The target is a beta-ketoacyl synthase N-terminal domain-containing protein from Pseudomonadota.

Target sequence: MSHLTVSGRCIAAPPPADWREQLAQLLGAKPRRIGTWAELGLYGALRCMTDAGEKTLPSDAILLLTSRRGTYAATDSALAQMCDGLPMPLTFLQTQPSQLLALLAAQMDWTGHACFLAAALPQDLLRLASVQTGRGGVLLGCVDETEGGSSNWLRLRPDAPEKHDSAATFAAWMPVAHVAHLA

Starting minibinder sequence: DDDDDDDKKKKKKKNFKIMLKQLKTFGETTVYILLSNKSHQKKFKKILKELEKYLGSDAKYVLDAFLKAAQ

Computed backbone of the complex, before any changes:
């Protein structure tokens, strides 16, 4: 079993009130027409990368992303437009989780393997990370825009100094109710 | 007057084709996340009922395949 250390994190559930302003600073510009879910995803991932001291990902790093409710607002709007008989392609693009994956790849100057896992739990991403053998490690994300919003990210690497207490970080990655269930 | 009605029919047919393409993409990419939310399920069922209205009996084959993929 490879030993992955937490080299960076963002646990934002909920994100701070000024998270959009922070995102604009991280990007150098206000994001345009990508939808709230993708904005939250960019925010959490870029904060996680900043915490890890990285601006780019190694080519053999793997990005794993999940979401409980997905692109909720964009999906709601796209469905409403379909119900009214006035579908709009730009709204539909915002419903696609692959939009966030493409935006992250561009921001991190990275063309490695990225995957959105529907219906995965945070612990499922940790299990998948534990079987990865690449030296670039993994970037894990859980993004939801409902219930106050959340954007939780972990950067895991086999050869990096441990920056964060792993037990506390994994407990925050898996909600308290889930930890109590495990006990 | 008749030209105006024809323009409405052409626009409605174009929007219907766009809707079908978007629904196909939903079935291919994110269908169970889409259908796991009650508000989205309600709107989705309304859309499927409209598809039956426009496609007739052929809509049943498309709707059955889409709904099975959503399970």
């Amino acid at each position: 079993m490879s030993h992955l250390t937490v080299s960076g994190r963002c646990i934002a559930a909920p994100p701070p009130a000024d998270w959009r302003e922070q995102l604009a600073q991280l990007l150098g510009a206000k994001p345009r027409r990508i939808g709230t879910w993708a904005e939250l995803g960019l925010y959490g991932a870029l904060r996680c990368m900043t915490d890890a001291g990285e601006k780019t990902l190694p080519s053999d790093a793997i990005l794993l992303l999940t979401s409980r409710r997905g692109t909720y607002a964009a999906t709601d709007s796209a469905l409403a437009q379909m119900c009214d008989g006035l579908p709009m392609p730009l709204t539909f693009l915002q419903t696609q989780p692959s939009q966030l994956l493409a935006l992250l790849a561009a921001q991190m100057d990275w063309t490695g393997h990225a995957c959105f896992l529907a219906a995965a739990l945070p612990q499922d991403l940790l299990r998948l990370a534990s079987v990865q053998t690449g030296r670039g490690g993994v970037l894990l994300g859980c993004v939801d825009e409902t219930e106050g919003g959340s954007s939780n990210w972990l950067r895991l690497r086999p050869d990096a100094p441990e920056k964060h207490d792993s037990a506390a970080t994994f407990a925050a990655w898996m909600p308290v109710a889930h930890v109590a269930h495990l006990a | 007057d008749d030209d105006d009605d024809d323009d409405k029919k052409k626009k409605k047919k174009k929007n219907f084709k766009i809707m079908l393409k978007q629904l196909k993409t939903f079935g291919e990419t994110t269908v169970y996340i889409l259908l796991s939310n009650k508000s989205h399920q309600k709107k989705f069922k309304k859309i499927l009922k409209e598809l039956e209205k426009y496609l007739g009996s052929d809509a049943k084959y498309v709707l059955d395949a889409f709904l099975k993929a959503a399970q």

All structures and binding outcomes described here came from computation, and none was measured.

## Variant 1: positions 18, 26, 36 and 37

The binder received Ile18→Phe in helix 1, Ser36→Trp in helix 2, and Phe26→Ser and Asn37→Val in loops. The starting design had no reliable placement on the target, so the old residues had no assignable contacts. This variant was predicted to bind worse and was dropped. Its placement was also uncertain, and no single substitution could be blamed.

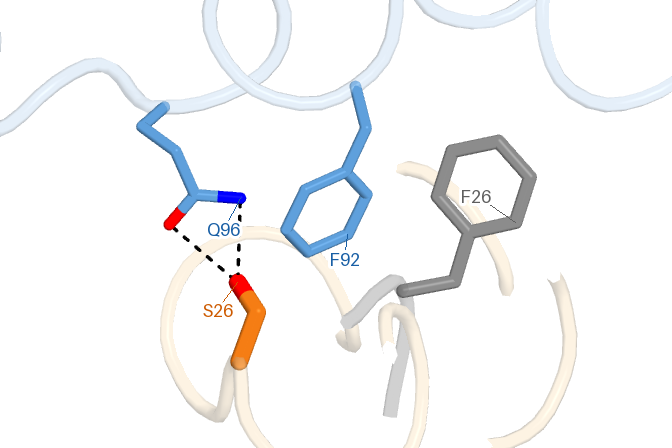
Phe26→Ser, with the old binder overlaid on the new pose, the old side chain in gray, the new in orange, and target Phe92 and Gln96 in blue. Throughout, dashed lines are the polar contacts of just the one model drawn; the text follows the consensus of the predictions, so the two can differ.

## Variant 2: positions 19 and 44

Met19→Trp enlarged a side chain in helix 1, while Phe44→Val shrank one in helix 3. Neither old residue had a known partner on the target. The pair was expected to reduce affinity and was discarded. With the binding mode still unresolved, contacts offered no explanation.

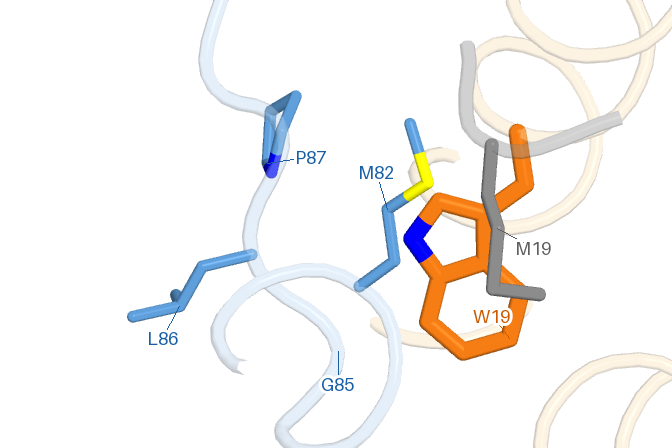
Met19→Trp with target Met82, Gly85, Leu86 and Pro87.

## Variant 3: position 15

Asn15→Leu exchanged a polar amide in helix 1, its contacts undefined, for a hydrophobic group of similar size. Predicted binding was worse, so the starting design remained the parent sequence. Again, there was no dependable pose to interpret.

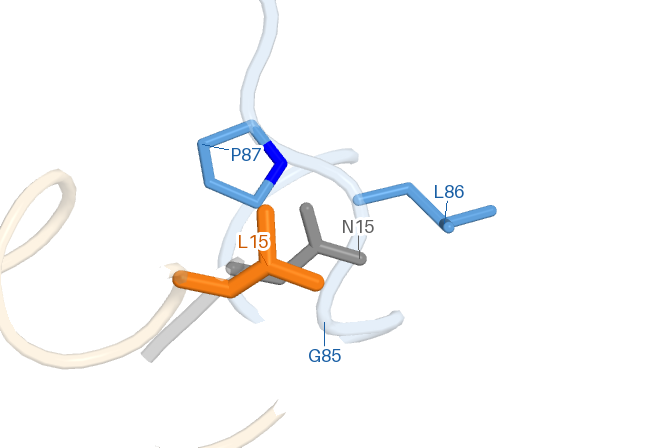
Asn15→Leu with target Gly85, Leu86 and Pro87.

## Variant 4: position 50

Glu50→Asn replaced an acidic residue in helix 3, also without assignable contacts, with a shorter, neutral one. The substitution was expected to enhance affinity, and the variant became the parent sequence. The binder could now be placed on the target, with Asn50 just grazing target Cys83. So light a contact explained little, although removing a charge beside a largely nonpolar surface may have helped.

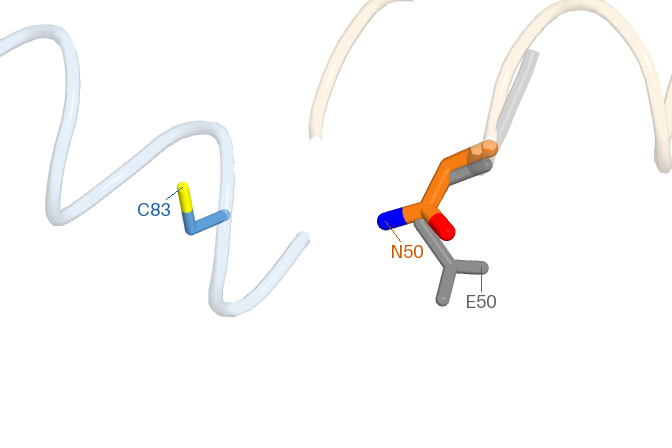
Glu50→Asn with target Cys83.

## Variant 5: position 46

Lys46→Gln removed a positive charge from helix 3, where the lysine rested against target Cys83. Predicted affinity was about the same, and lysine stayed. Glutamine made the same contact, which suggested that this packing did not depend on the charge.

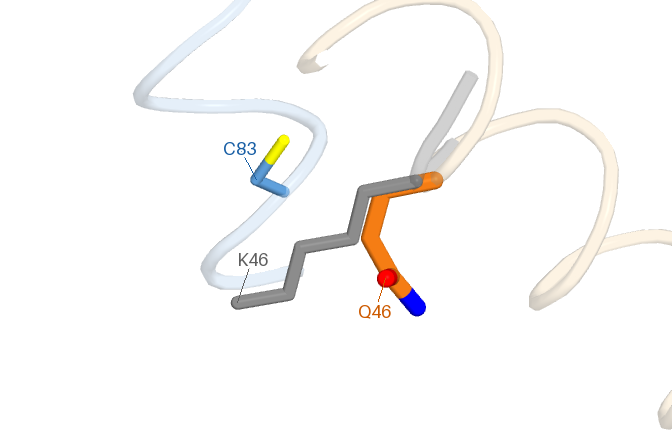
Lys46→Gln with target Cys83.

## Variant 6: position 31

Val31→Asp put an acid in helix 2, replacing a valine that had no consistent contact with the target. The variant was predicted to bind about as well as the parent sequence and was not kept. Aspartate found no steady partner either. Binder Thr29 gained a hydrogen bond to target Gln96, with no evident net benefit.

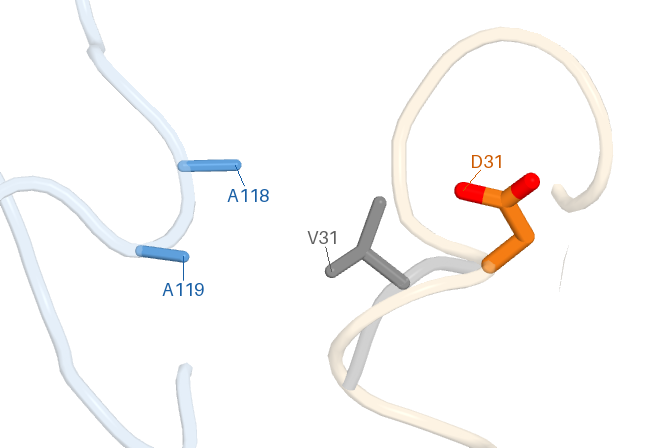
Val31→Asp with target Ala118 and Ala119.

## Variant 7: position 35

Leu35→Ile moved the branch point of a helix 2 side chain that did not steadily touch the target. Expected affinity was essentially unchanged, so leucine remained. Isoleucine brushed target Arg68 and Ala119, probably too lightly to matter.

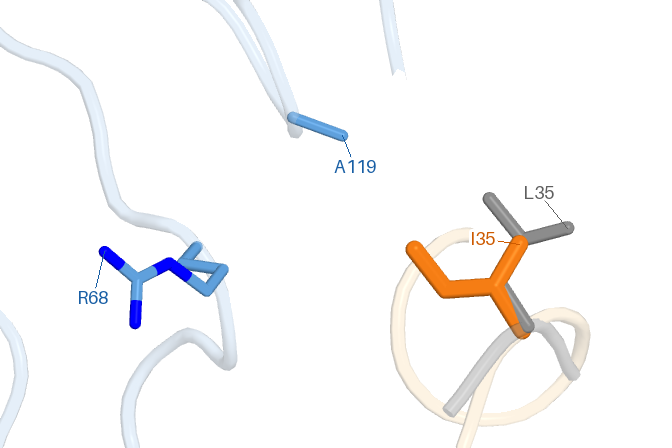
Leu35→Ile with target Arg68 and Ala119.

## Variant 8: position 19

Met19→Gln introduced a polar side chain of similar length where methionine in helix 1 lay against target Met82. This was expected to reduce affinity and was not adopted. The binder no longer had a reliable pose. An amide is costly to bury without hydrogen-bond partners, so glutamine probably suited this hydrophobic spot poorly.

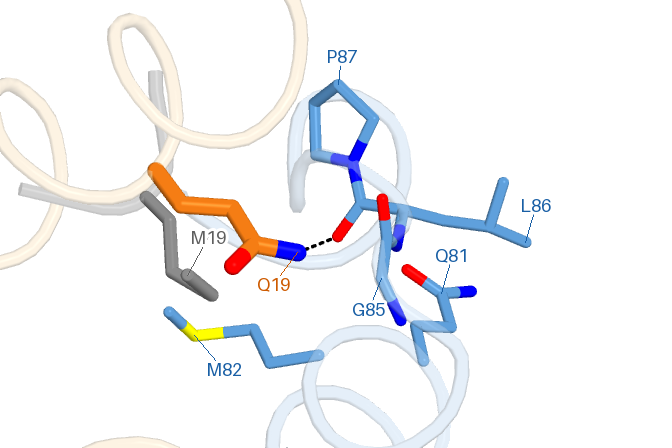
Met19→Gln with target Gln81, Met82, Gly85, Leu86 and Pro87.

## Variant 9: position 22

Gln22→Leu altered a helix 1 residue that leaned on target Met82 and Phe92. The variant was predicted to bind worse, and the parent sequence stood. Its placement became uncertain, leaving no new contacts to inspect. Hydrophobicity alone was apparently insufficient here, perhaps because leucine lacked glutamine's reach or polar tip.

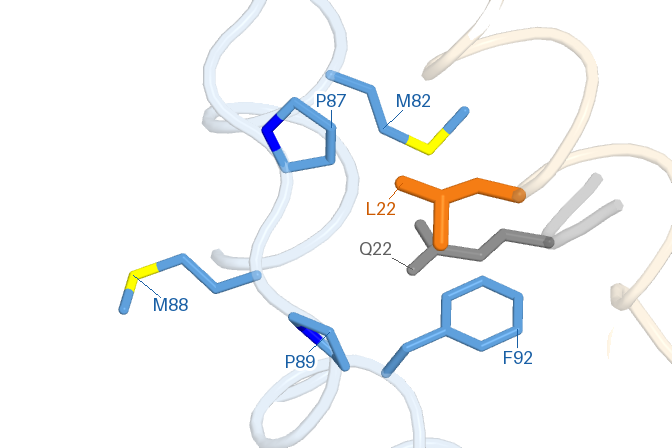
Gln22→Leu with target Met82, Pro87, Met88, Pro89 and Phe92.

## Variant 10: positions 33 and 44

Ile33→Met in helix 2 was paired with Phe44→Pro in helix 3. Ile33 had no persistent target contact, and Phe44 only skimmed target Leu79. Predicted binding was far worse, and both substitutions were discarded. No dependable pose remained. Proline lacks the backbone amide hydrogen that a helix uses for hydrogen bonding, so damage to the binder's fold was plausible, though its effect was not separated from that of Met33.

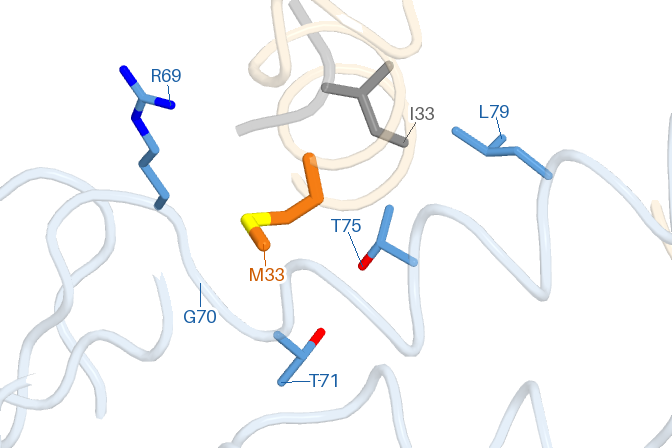
Ile33→Met, with the variant overlaid on the earlier design's pose, and target Arg69, Gly70, Thr71, Thr75 and Leu79.

## Variant 11: position 26

Phe26→Ser, now made alone, removed an aromatic ring from a binder loop, where it had nestled against target Met82, Phe92 and Thr95. The substitution was expected to reduce affinity, so phenylalanine was retained. The variant could not be placed reliably. Small, polar serine presumably could not cover the nonpolar surface that the ring had buried.

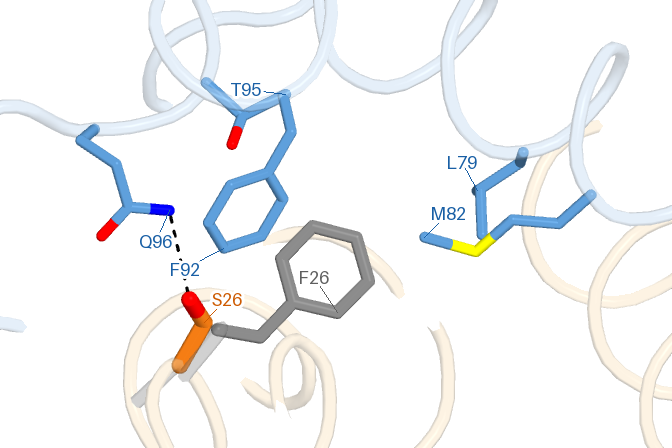
Phe26→Ser with target Leu79, Met82, Phe92, Thr95 and Gln96.

## Variant 12: position 25

Thr25→Met lengthened a helix 1 side chain that touched target Phe92. This variant was predicted to bind better and became the parent sequence. Methionine kept the same partner, and binder Phe26 gained a backbone hydrogen bond to target Gln96. The flexible, nonpolar methionine may have fitted the aromatic ring more closely, and it also generally suits a helix better than beta-branched threonine.

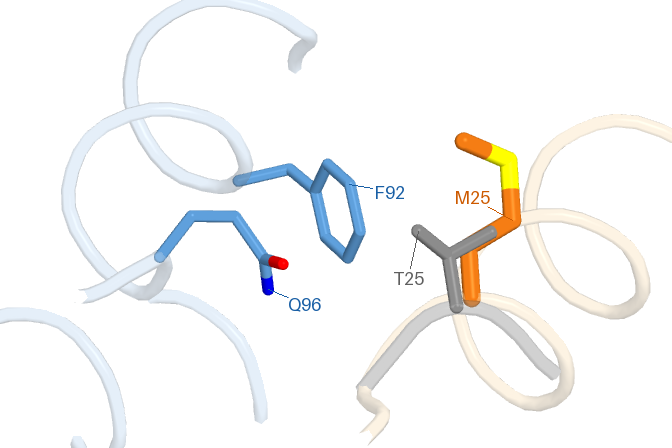
Thr25→Met with target Phe92 and Gln96.

## Variant 13: positions 29 and 30

Thr29→Glu and Thr30→Gln placed longer polar side chains in helix 2. Thr29 had contacted target Thr75 and hydrogen-bonded to the backbone of target Thr95, whereas Thr30 had no steady partner. Together they were expected to enhance affinity, and both were carried forward.

The binder shifted on the target. Glu29 lay along target Phe116, Leu117 and Ala118, hydrogen-bonding to the Ala118 backbone. Gln30 took over the bond to the target Thr95 backbone and touched target Pro97. Binder Gln22 left target Met82 to pack against Met88 and bond to its backbone. The backbone bond from binder Phe26 to target Gln96 was lost, as was packing between binder Glu28 and target Phe116. Longer reach to exposed backbone groups may have outweighed these losses, but neither substitution could be credited alone.

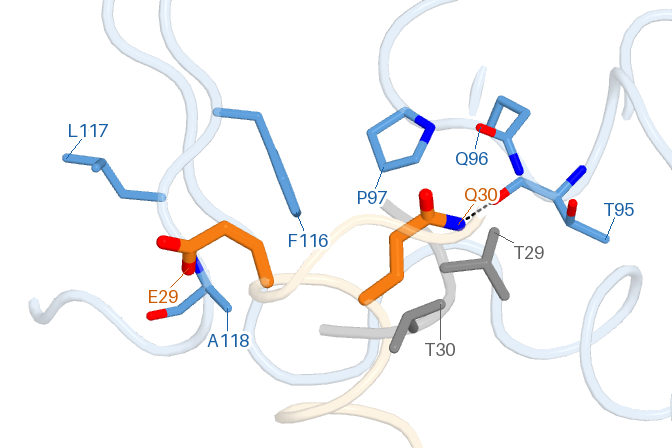
Thr29→Glu and Thr30→Gln, with the old binder overlaid on the new pose, and target Thr95, Gln96, Pro97, Phe116, Leu117 and Ala118.

## Variant 14: positions 22, 32, 35 and 36

Gln22→Tyr in helix 1 came with Tyr32→Lys, Leu35→Ala and Ser36→Ala in helix 2. Gln22 had touched target Met88 and Phe92 and bonded to the Met88 backbone. Tyr32 had rested on target Ala119, while Leu35 and Ser36 lacked consistent contacts. The combination was predicted to bind better and became the parent sequence.

Tyr22 gave up the hydrogen bond but spread across target Met82, Pro87, Pro89 and Phe92. Lys32 met target Ala118, and neither new alanine found a steady partner. Binder Phe26 traded target Met88 for Thr95, while binder Phe16 and Met19 lost contact with target Gly85 and Leu86, respectively. Aromatic rings pack well against prolines, making Tyr22 a plausible contributor, although no variant isolated it.

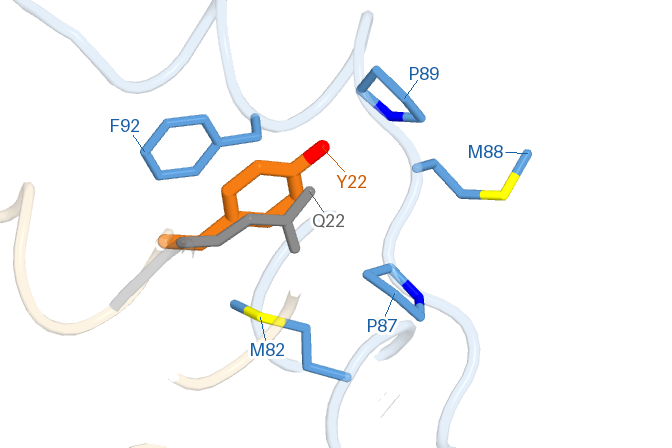
Gln22→Tyr with target Met82, Pro87, Met88, Pro89 and Phe92.

## Variant 15: position 19

Met19→Leu put a shorter, branched side chain where methionine touched target Met82, Gly85 and Pro87. Predicted binding was worse, and methionine stayed. Leucine kept target Met82 and Pro87 but missed Gly85. Binder Tyr22 lost target Met82 and binder Phe26 lost target Thr95, although binder Phe16 and Lys46 gained target Gly85 and Cys83, respectively. Together with the glutamine result, this suggested that both methionine's shape and its nonpolar character mattered.

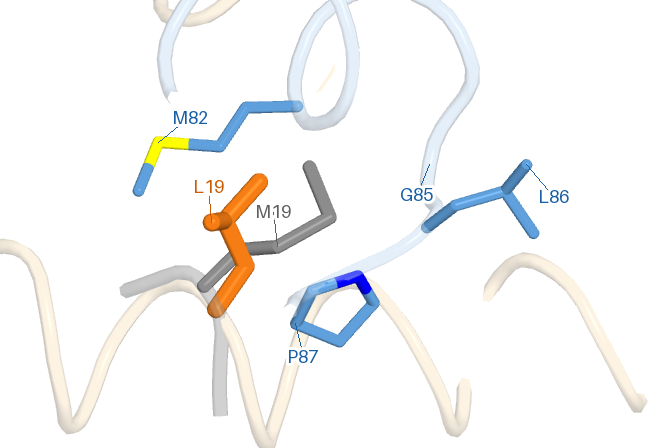
Met19→Leu with target Met82, Gly85, Leu86 and Pro87.

## The resulting design

Variant 14 was the best overall and was predicted to bind far better than the starting design, with a confidently modelled interface. It carried Gln22→Tyr, Thr25→Met, Thr29→Glu, Thr30→Gln, Tyr32→Lys, Leu35→Ala, Ser36→Ala and Glu50→Asn.

Final sequence: DDDDDDDKKKKKKKNFKIMLKYLKMFGEEQVKILAANKSHQKKFKKILKNLEKYLGSDAKYVLDAFLKAAQ

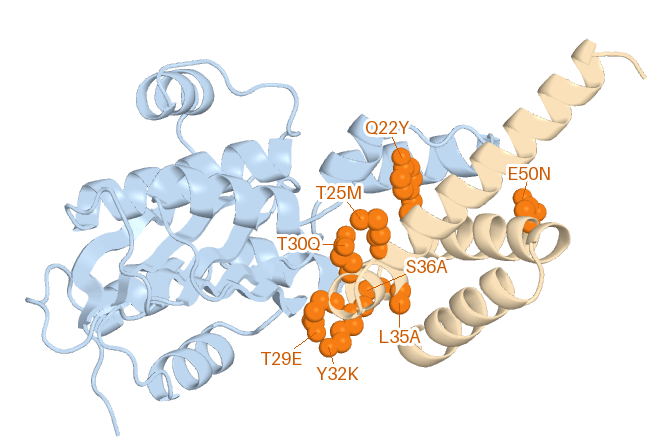
The final complex, with the target in pale blue, the binder in pale orange, and side chains that differ from the start as orange spheres.

The predictions favored covering the target's hydrophobic patch around Met82, Pro87, Pro89 and Phe92 with flexible methionines at binder positions 19 and 25 and an aromatic ring at 26. Tyrosine at 22 also fitted there, as part of a combined change. Binder Ile18 and Leu23 extended this packing, and Asn15 hydrogen-bonded to the backbone of target Gly85.

In helix 2, they favored long polar side chains at 29 and 30, able to reach the backbone of target Ala118 and Thr95, with binder Lys32 and Ile33 packing nearby. In helix 3, binder His40 hydrogen-bonded to target Asp76, Lys43 formed a salt bridge with that same acid, and Ile47 covered target Leu79, Met82 and Cys83. Those helix 3 positions were never varied, so their roles rested on the modelled structure alone.

The predictions argued against glutamine or leucine at binder position 19, leucine at 15 or 22, and serine at 26. Replacing binder Phe44, especially with proline, also looked risky, though it was only ever changed alongside another residue.